# Shaping a nanobody against an EthD domain protein

The nanobody covers a patch of helices, strands and loops on an EthD domain-containing protein from Polyporaceae, a surface mixing hydrophobic, polar and charged side chains. All structures and binding effects described here are computed, not measured.

Target sequence: MPGLLLVCNEPGSAVSTEEFNDWYDHEHVPLFFQLQGFHSWSRWIAADGRCPAYCAIYDVSSTDILAQPAAVERANNRSERDKAICASLSLLDVRMYELLEPNHTAKEDDAYDPAKPGPVMSIVEFEVKPEVSGAEGDMNRWYDEEHVLLLSKIPGWVRSRRFVLVNRTAMGPWAEDERQLKYLVIHEWESADVFERPDFKAAWETEWTKRVLENVVLHRHRRLTLMRAWDRK

Starting nanobody: EVQLVESGGGLVQTGGSLRLSCTASGSLSGFEFVGWYRQVPGTQYELVAGIFRNGRTAYEDSVKGRFTISRDNAKNTLYLQMNSLKPEDTGMYYCAGQKSFFTSGSWGQGTQVTVSS

Predicted complex (target, then binder):
């Protein structure tokens, strides 16, 4: 099952921003990207003044990829630097998601370039009330039949993808038991100006949207800006 | 450190069945992932089957429908039911667990499975 590995970090006071980014770009990411089944990755920084400040996403061929022998071997052979930095972060939050179909892109599917994502990313995480029969199905249809379609008509829309959480591992003093939300939706945009547009706001105010949101337990929104990206091509 | 001990390997004819067991010296529920890996000498390890903390299972494509993984958290034991065995399933089977995907894992000593033609 194709998936997405989402890794979010807060360096905290024990690791300088310079050391965190040097380690991430020169040791951490290259080791993962050398593993079979990691197709692309990108690094992102918070643009909403919220934490965690850093996230990386990896497009992976399988949601089981970290259980494969090569990934286990990497974990067994971590450098002393890698171990020390990971132990010092305020948050290391690792989530595996399964990719939901259909995928939505502004270009024909074969024209999307993972090395050149939209430079602005918005993330929506949420959970649907489990006690309301049919609510989850209604939310899924709403995304596929109305919400993403409306967003896709807004100038600057690049891509929308939806995911279901498979598992999460978090470490550090900020790894408290925050509620794990089953659904993740990632939107890529050409500019952050989209968030102030009337047509963006209107997409969240349809009658179908109101019905769906009545049955959402909790949702979170994040906004991030691209730092770097590339693919295996 | 949690120790993992495998048992249940042996010699079986093609089409036969075996059940492997892996007993942990500590809690199995503390692993993010625990599973079975196999190796034919001179080759790389393969993930055969495993269970994540949340109960989701993973299977190698060649064993789907033939092998079933399960765990008993009260007994700290992981099981692999292997049915419709083929000569290609021959190898050393290791139980291994990861407390986190970013830390070193625990590995058993292995149990031999041999499937005769």

Numbering is sequential along each chain, not by an antibody scheme. Each step makes substitutions in the binding loops (CDRs) of the current lead, the best nanobody so far.

## 1. What does Arg56Gln do?

It is predicted to be harmful and is dropped. In CDR2, Arg56 forms a salt bridge with target Asp64 and rests against target Val166. Neutral glutamine keeps only the latter contact, suggesting that the charge pairing matters.

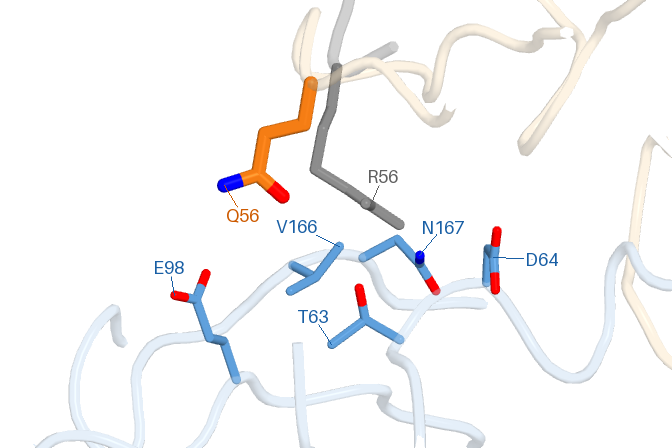
Arg56Gln near target Asp64 and Val166, with the old side chain gray, the new one orange and target residues blue. In every panel, a dashed line is a polar contact in that particular model; a bond that most other predictions lack is treated as absent in the text.

## 2. How does Phe52Tyr fare?

The modelled interaction gets stronger, making this the current lead. The CDR2 ring still lies against target Asn167, and its added hydroxyl hydrogen-bonds to target Asp64. That bond probably explains the gain.

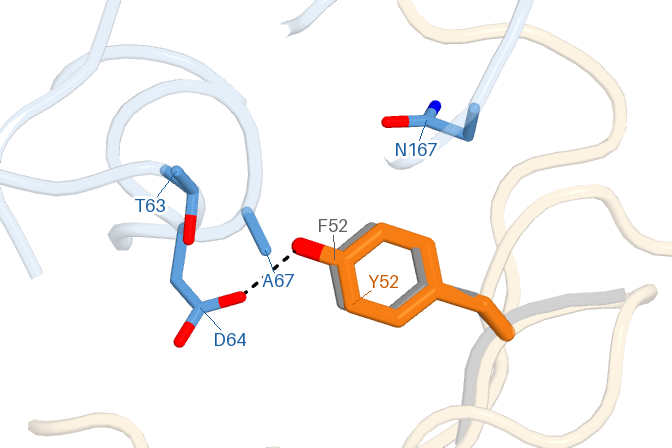
Phe52Tyr beside target Asp64 and Asn167.

## 3. What follows from Glu32Val, Ala58Ile, Phe101Trp and Ser104Pro?

The modelled interface improves, and all four are carried forward. In CDR3, Trp101 keeps phenylalanine's contacts with target Leu66 and Ala67, reaches Val94, and hydrogen-bonds to Asn167 and, through the backbone, Thr169. Pro104 settles against target Asn76 and Arg78, where serine only grazed the surface.

In CDR1, Val32 trades a hydrogen bond to target Asn167 for packing against Asn167 and Thr169. In CDR2, Ile58 touches target Asp64, as alanine did. The larger ring and stiffer loop may both help, but this step cannot apportion credit.

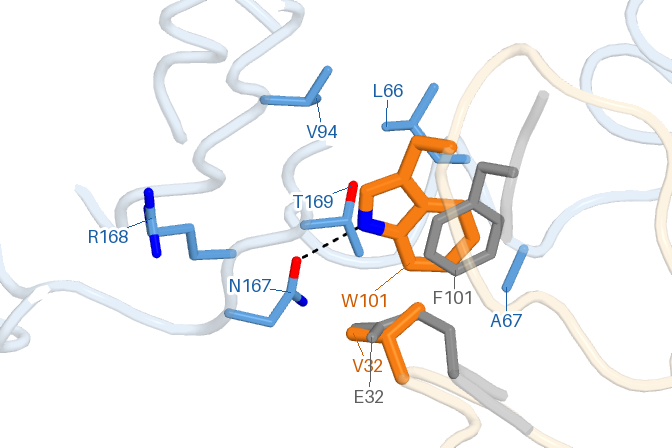
Phe101Trp and Glu32Val among target Leu66, Val94, Asn167 and Thr169.

## 4. What about Tyr52Phe, Ile58Val, Ser100Thr and Pro104Val?

Together they are predicted to be very damaging. Both CDR2 positions still touch target Asp64, but the tyrosine's hydrogen bond disappears. In CDR3, Thr100 adds contact with target Thr169, while Val104 loses proline's packing and binder Gly105 loses its backbone bond to target Asn76. Either loop could be responsible.

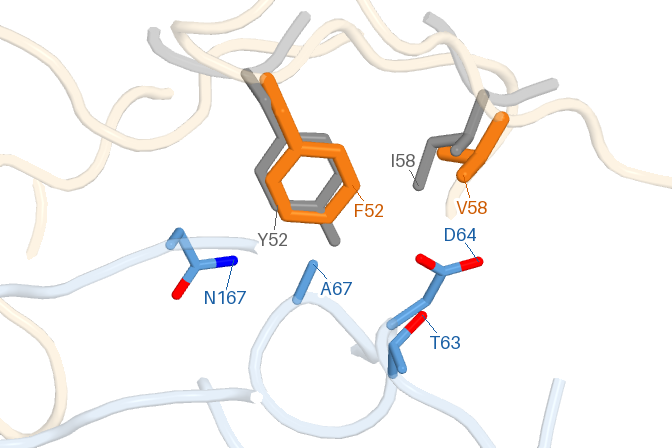
Tyr52Phe and Ile58Val near target Asp64 and Ala67.

## 5. How do Arg53Asn, Ser100His, Pro104Lys and Gly105Leu fare?

The modelled interaction gets weaker. CDR2 position 53 stays peripheral, and His100, like serine, touches target Met171. Leu105 reaches target Val72, but Lys104 loses proline's contact with target Arg78, whose positive charge may repel it. Binder Trp101 also slips off target Ala67.

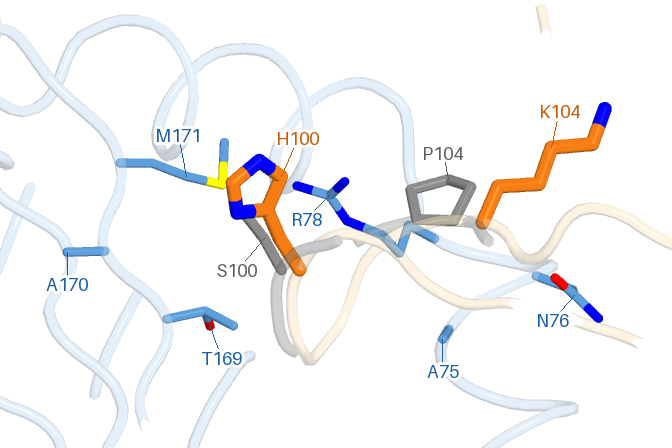
Ser100His and Pro104Lys with target Asn76, Arg78 and Met171.

## 6. What happens with Val32Gln, Asn54Tyr, Ser100Asp and Gly105Arg?

This set, spanning all three CDRs, is predicted to be severely harmful. In the current lead, Val32 meets target Asn167 and Thr169, and Ser100 meets target Met171. More polar replacements may suit these spots poorly, but the variant cannot be placed reliably, so contacts offer no explanation.

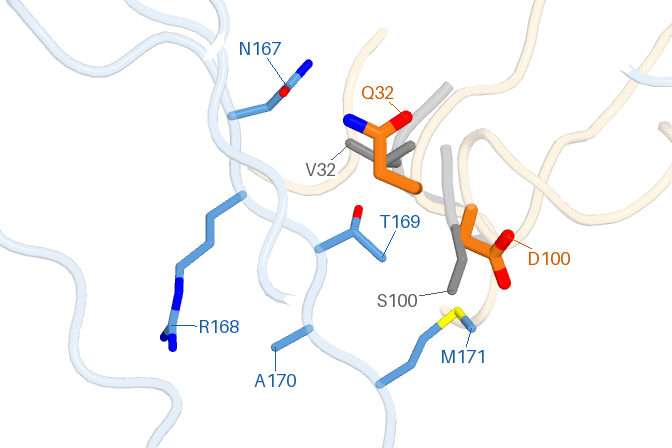
Val32Gln and Ser100Asp with target Asn167, Thr169 and Met171.

## 7. What do Phe33Ile, Tyr52Thr, Ser100Arg and Thr103Arg do?

The modelled interface deteriorates sharply. The substitutions remove a CDR1 ring from target Ala67 and a CDR2 ring from target Asp64, and replace two small CDR3 residues beside target Met171 with long, charged ones. No trustworthy pose emerges, leaving the cause uncertain.

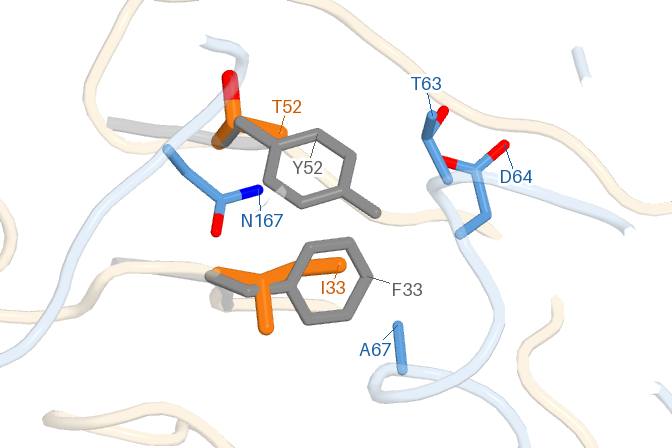
Tyr52Thr and Phe33Ile, overlaid on the earlier design's pose, near target Asp64 and Ala67.

## 8. What is the effect of Thr103Met?

It is predicted to be damaging. In CDR3, Thr103 touches both target Arg78 and Met171. Methionine keeps only Met171, and neighbouring binder Pro104 loses target Asn76. A short, branched side chain may fit this space more neatly than a long, flexible one.

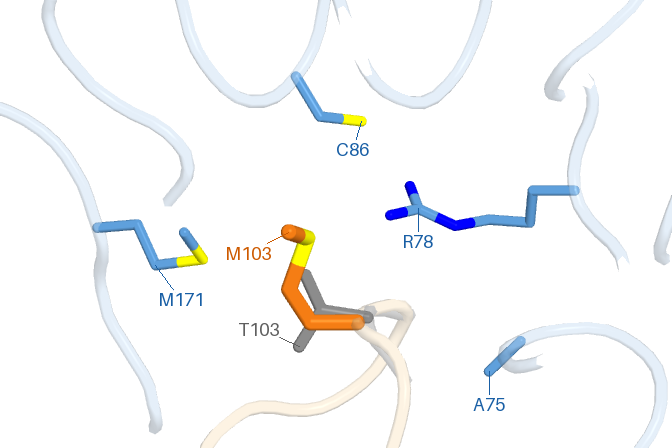
Thr103Met beside target Arg78 and Met171.

## 9. What comes of Arg53Leu, Phe102Leu, Thr103Val and Pro104Leu?

The modelled interaction gets much weaker. In CDR3, Phe102 nestles among target Val7, His28, Phe32, Leu66 and Val94, whereas leucine merely brushes Arg78. Binder positions 103 and 104 also lose their packing, while 53 had little to lose. Vacating the largely hydrophobic pocket is a plausible cause, though it is not tested alone.

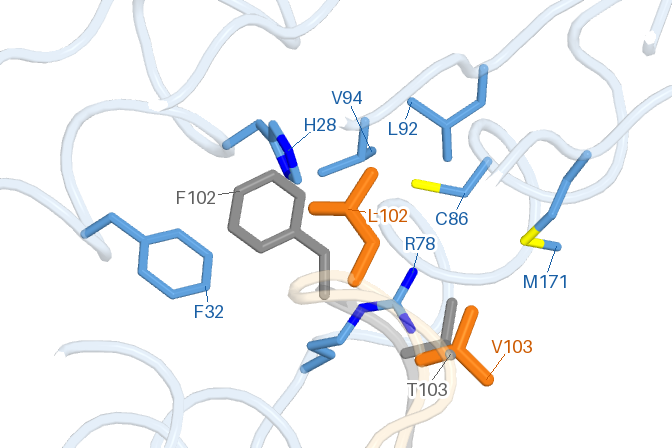
Phe102Leu and Thr103Val with target His28, Phe32, Arg78 and Val94.

## 10. How do Phe33Tyr, Arg56Lys, Thr103Ile and Pro104Ala fare?

They are predicted to be very harmful. Tyr33 still meets target Ala67, and Lys56 preserves the salt bridge to target Asp64. Suspicion falls more on CDR3, where Ile103 and Ala104 both lose target Arg78 and Trp101 loses target Ala67.

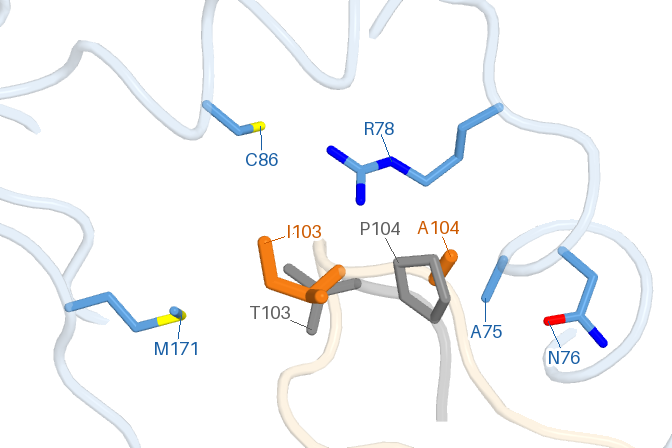
Thr103Ile and Pro104Ala near target Asn76, Arg78 and Met171.

## 11. What does Arg53Lys do?

It is predicted to be tolerated, with no clear gain, so the current lead stays. This CDR2 arginine only skims target Arg168, and lysine makes no lasting contact. Exchanging similar charges at the rim apparently matters little.

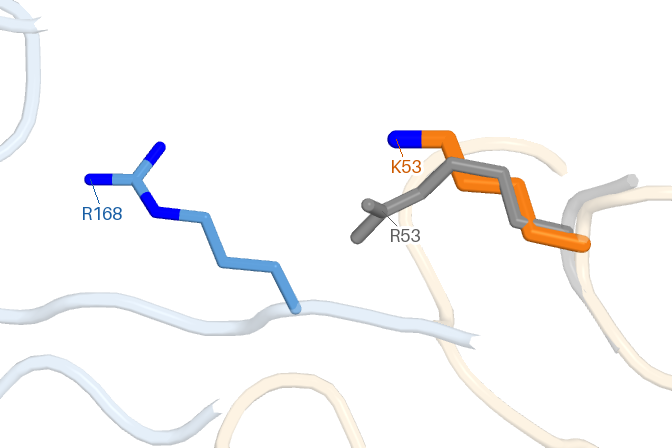
Arg53Lys near target Arg168.

## 12. What happens with Gly105Phe?

The modelled interface deteriorates. This CDR3 position keeps its backbone bond to target Asn76 and gains contact with Val72. However, binder Tyr37 loses target Pro69, as it did alongside Leu105 in step 5, and binder Tyr52 loses its hydrogen bond to target Asp64. Added bulk may shift the nanobody's seating.

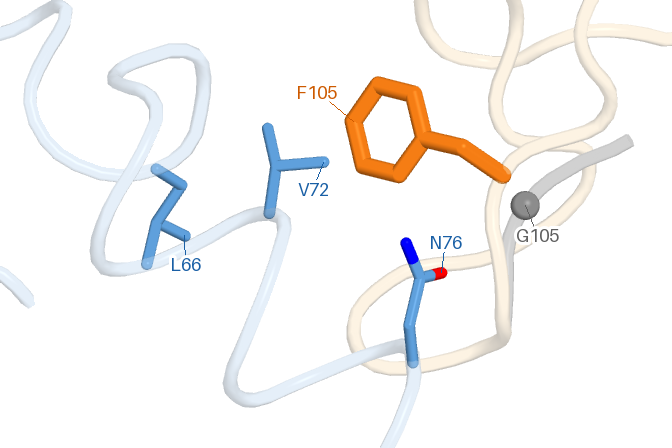
Gly105Phe beside target Leu66, Val72 and Asn76.

## 13. What is the effect of Trp101Phe?

This reversion is predicted to be highly damaging. The smaller CDR3 ring retains target Leu66 and Val94 but loses Ala67, Asn167 and Thr169, including both hydrogen bonds. Made alone, the substitution supports an important role for tryptophan, probably through its reach and ring NH.

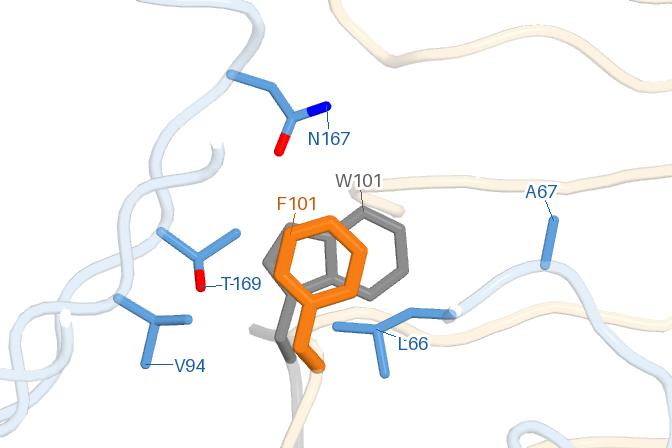
Trp101Phe among target Leu66, Val94, Asn167 and Thr169.

## 14. How does Trp101Leu fare?

The modelled interaction becomes far weaker. Leucine meets target Phe32, Leu35 and Leu66, giving up tryptophan's strand contacts and hydrogen bonds. Hydrophobicity alone seems insufficient here.

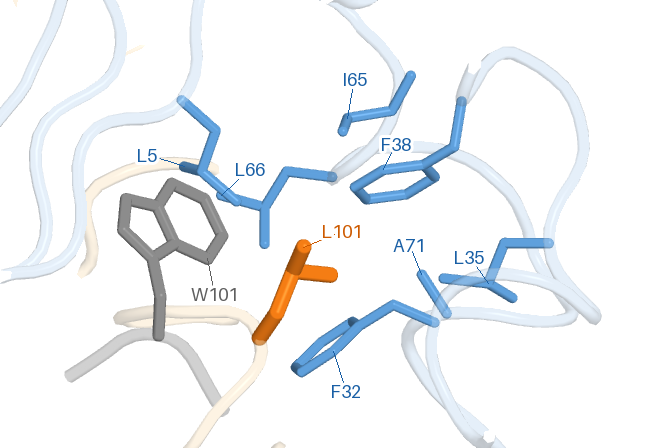
Trp101Leu with target Phe32, Leu35 and Leu66.

## What this target wants from a binder

The best design comes from step 3 and carries Glu32Val, Phe52Tyr, Ala58Ile, Phe101Trp and Ser104Pro. Its interface is modelled with confidence and predicted to be far better than the starting one.

Final nanobody: EVQLVESGGGLVQTGGSLRLSCTASGSLSGFVFVGWYRQVPGTQYELVAGIYRNGRTIYEDSVKGRFTISRDNAKNTLYLQMNSLKPEDTGMYYCAGQKSWFTPGSWGQGTQVTVSS

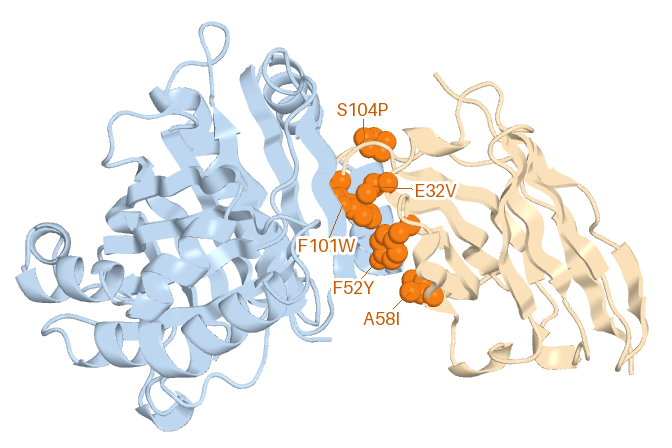
The final complex, with the target pale blue, the binder pale orange and side chains that differ from the start as orange spheres.

The predictions favor two aromatic anchors in CDR3: Trp101, spanning target Leu66 and the Asn167 strand, and Phe102, in the pocket around target Phe32 and Val94. Beside them, they favor compact Thr103 and Pro104 against target Arg78, and glycine at 105.

In CDR2, they favor a hydrogen-bonding tyrosine at 52 and a positive charge at 56, both facing target Asp64, while peripheral position 53 accepts lysine. Binder Phe33 and framework residues Tyr37, Tyr45 and Leu47 complete the interface around target Ala67 and Pro69.

The predictions argue against shrinking the anchors, neutralizing position 56, or adding bulk at 103 or 105, where larger side chains cost contacts elsewhere.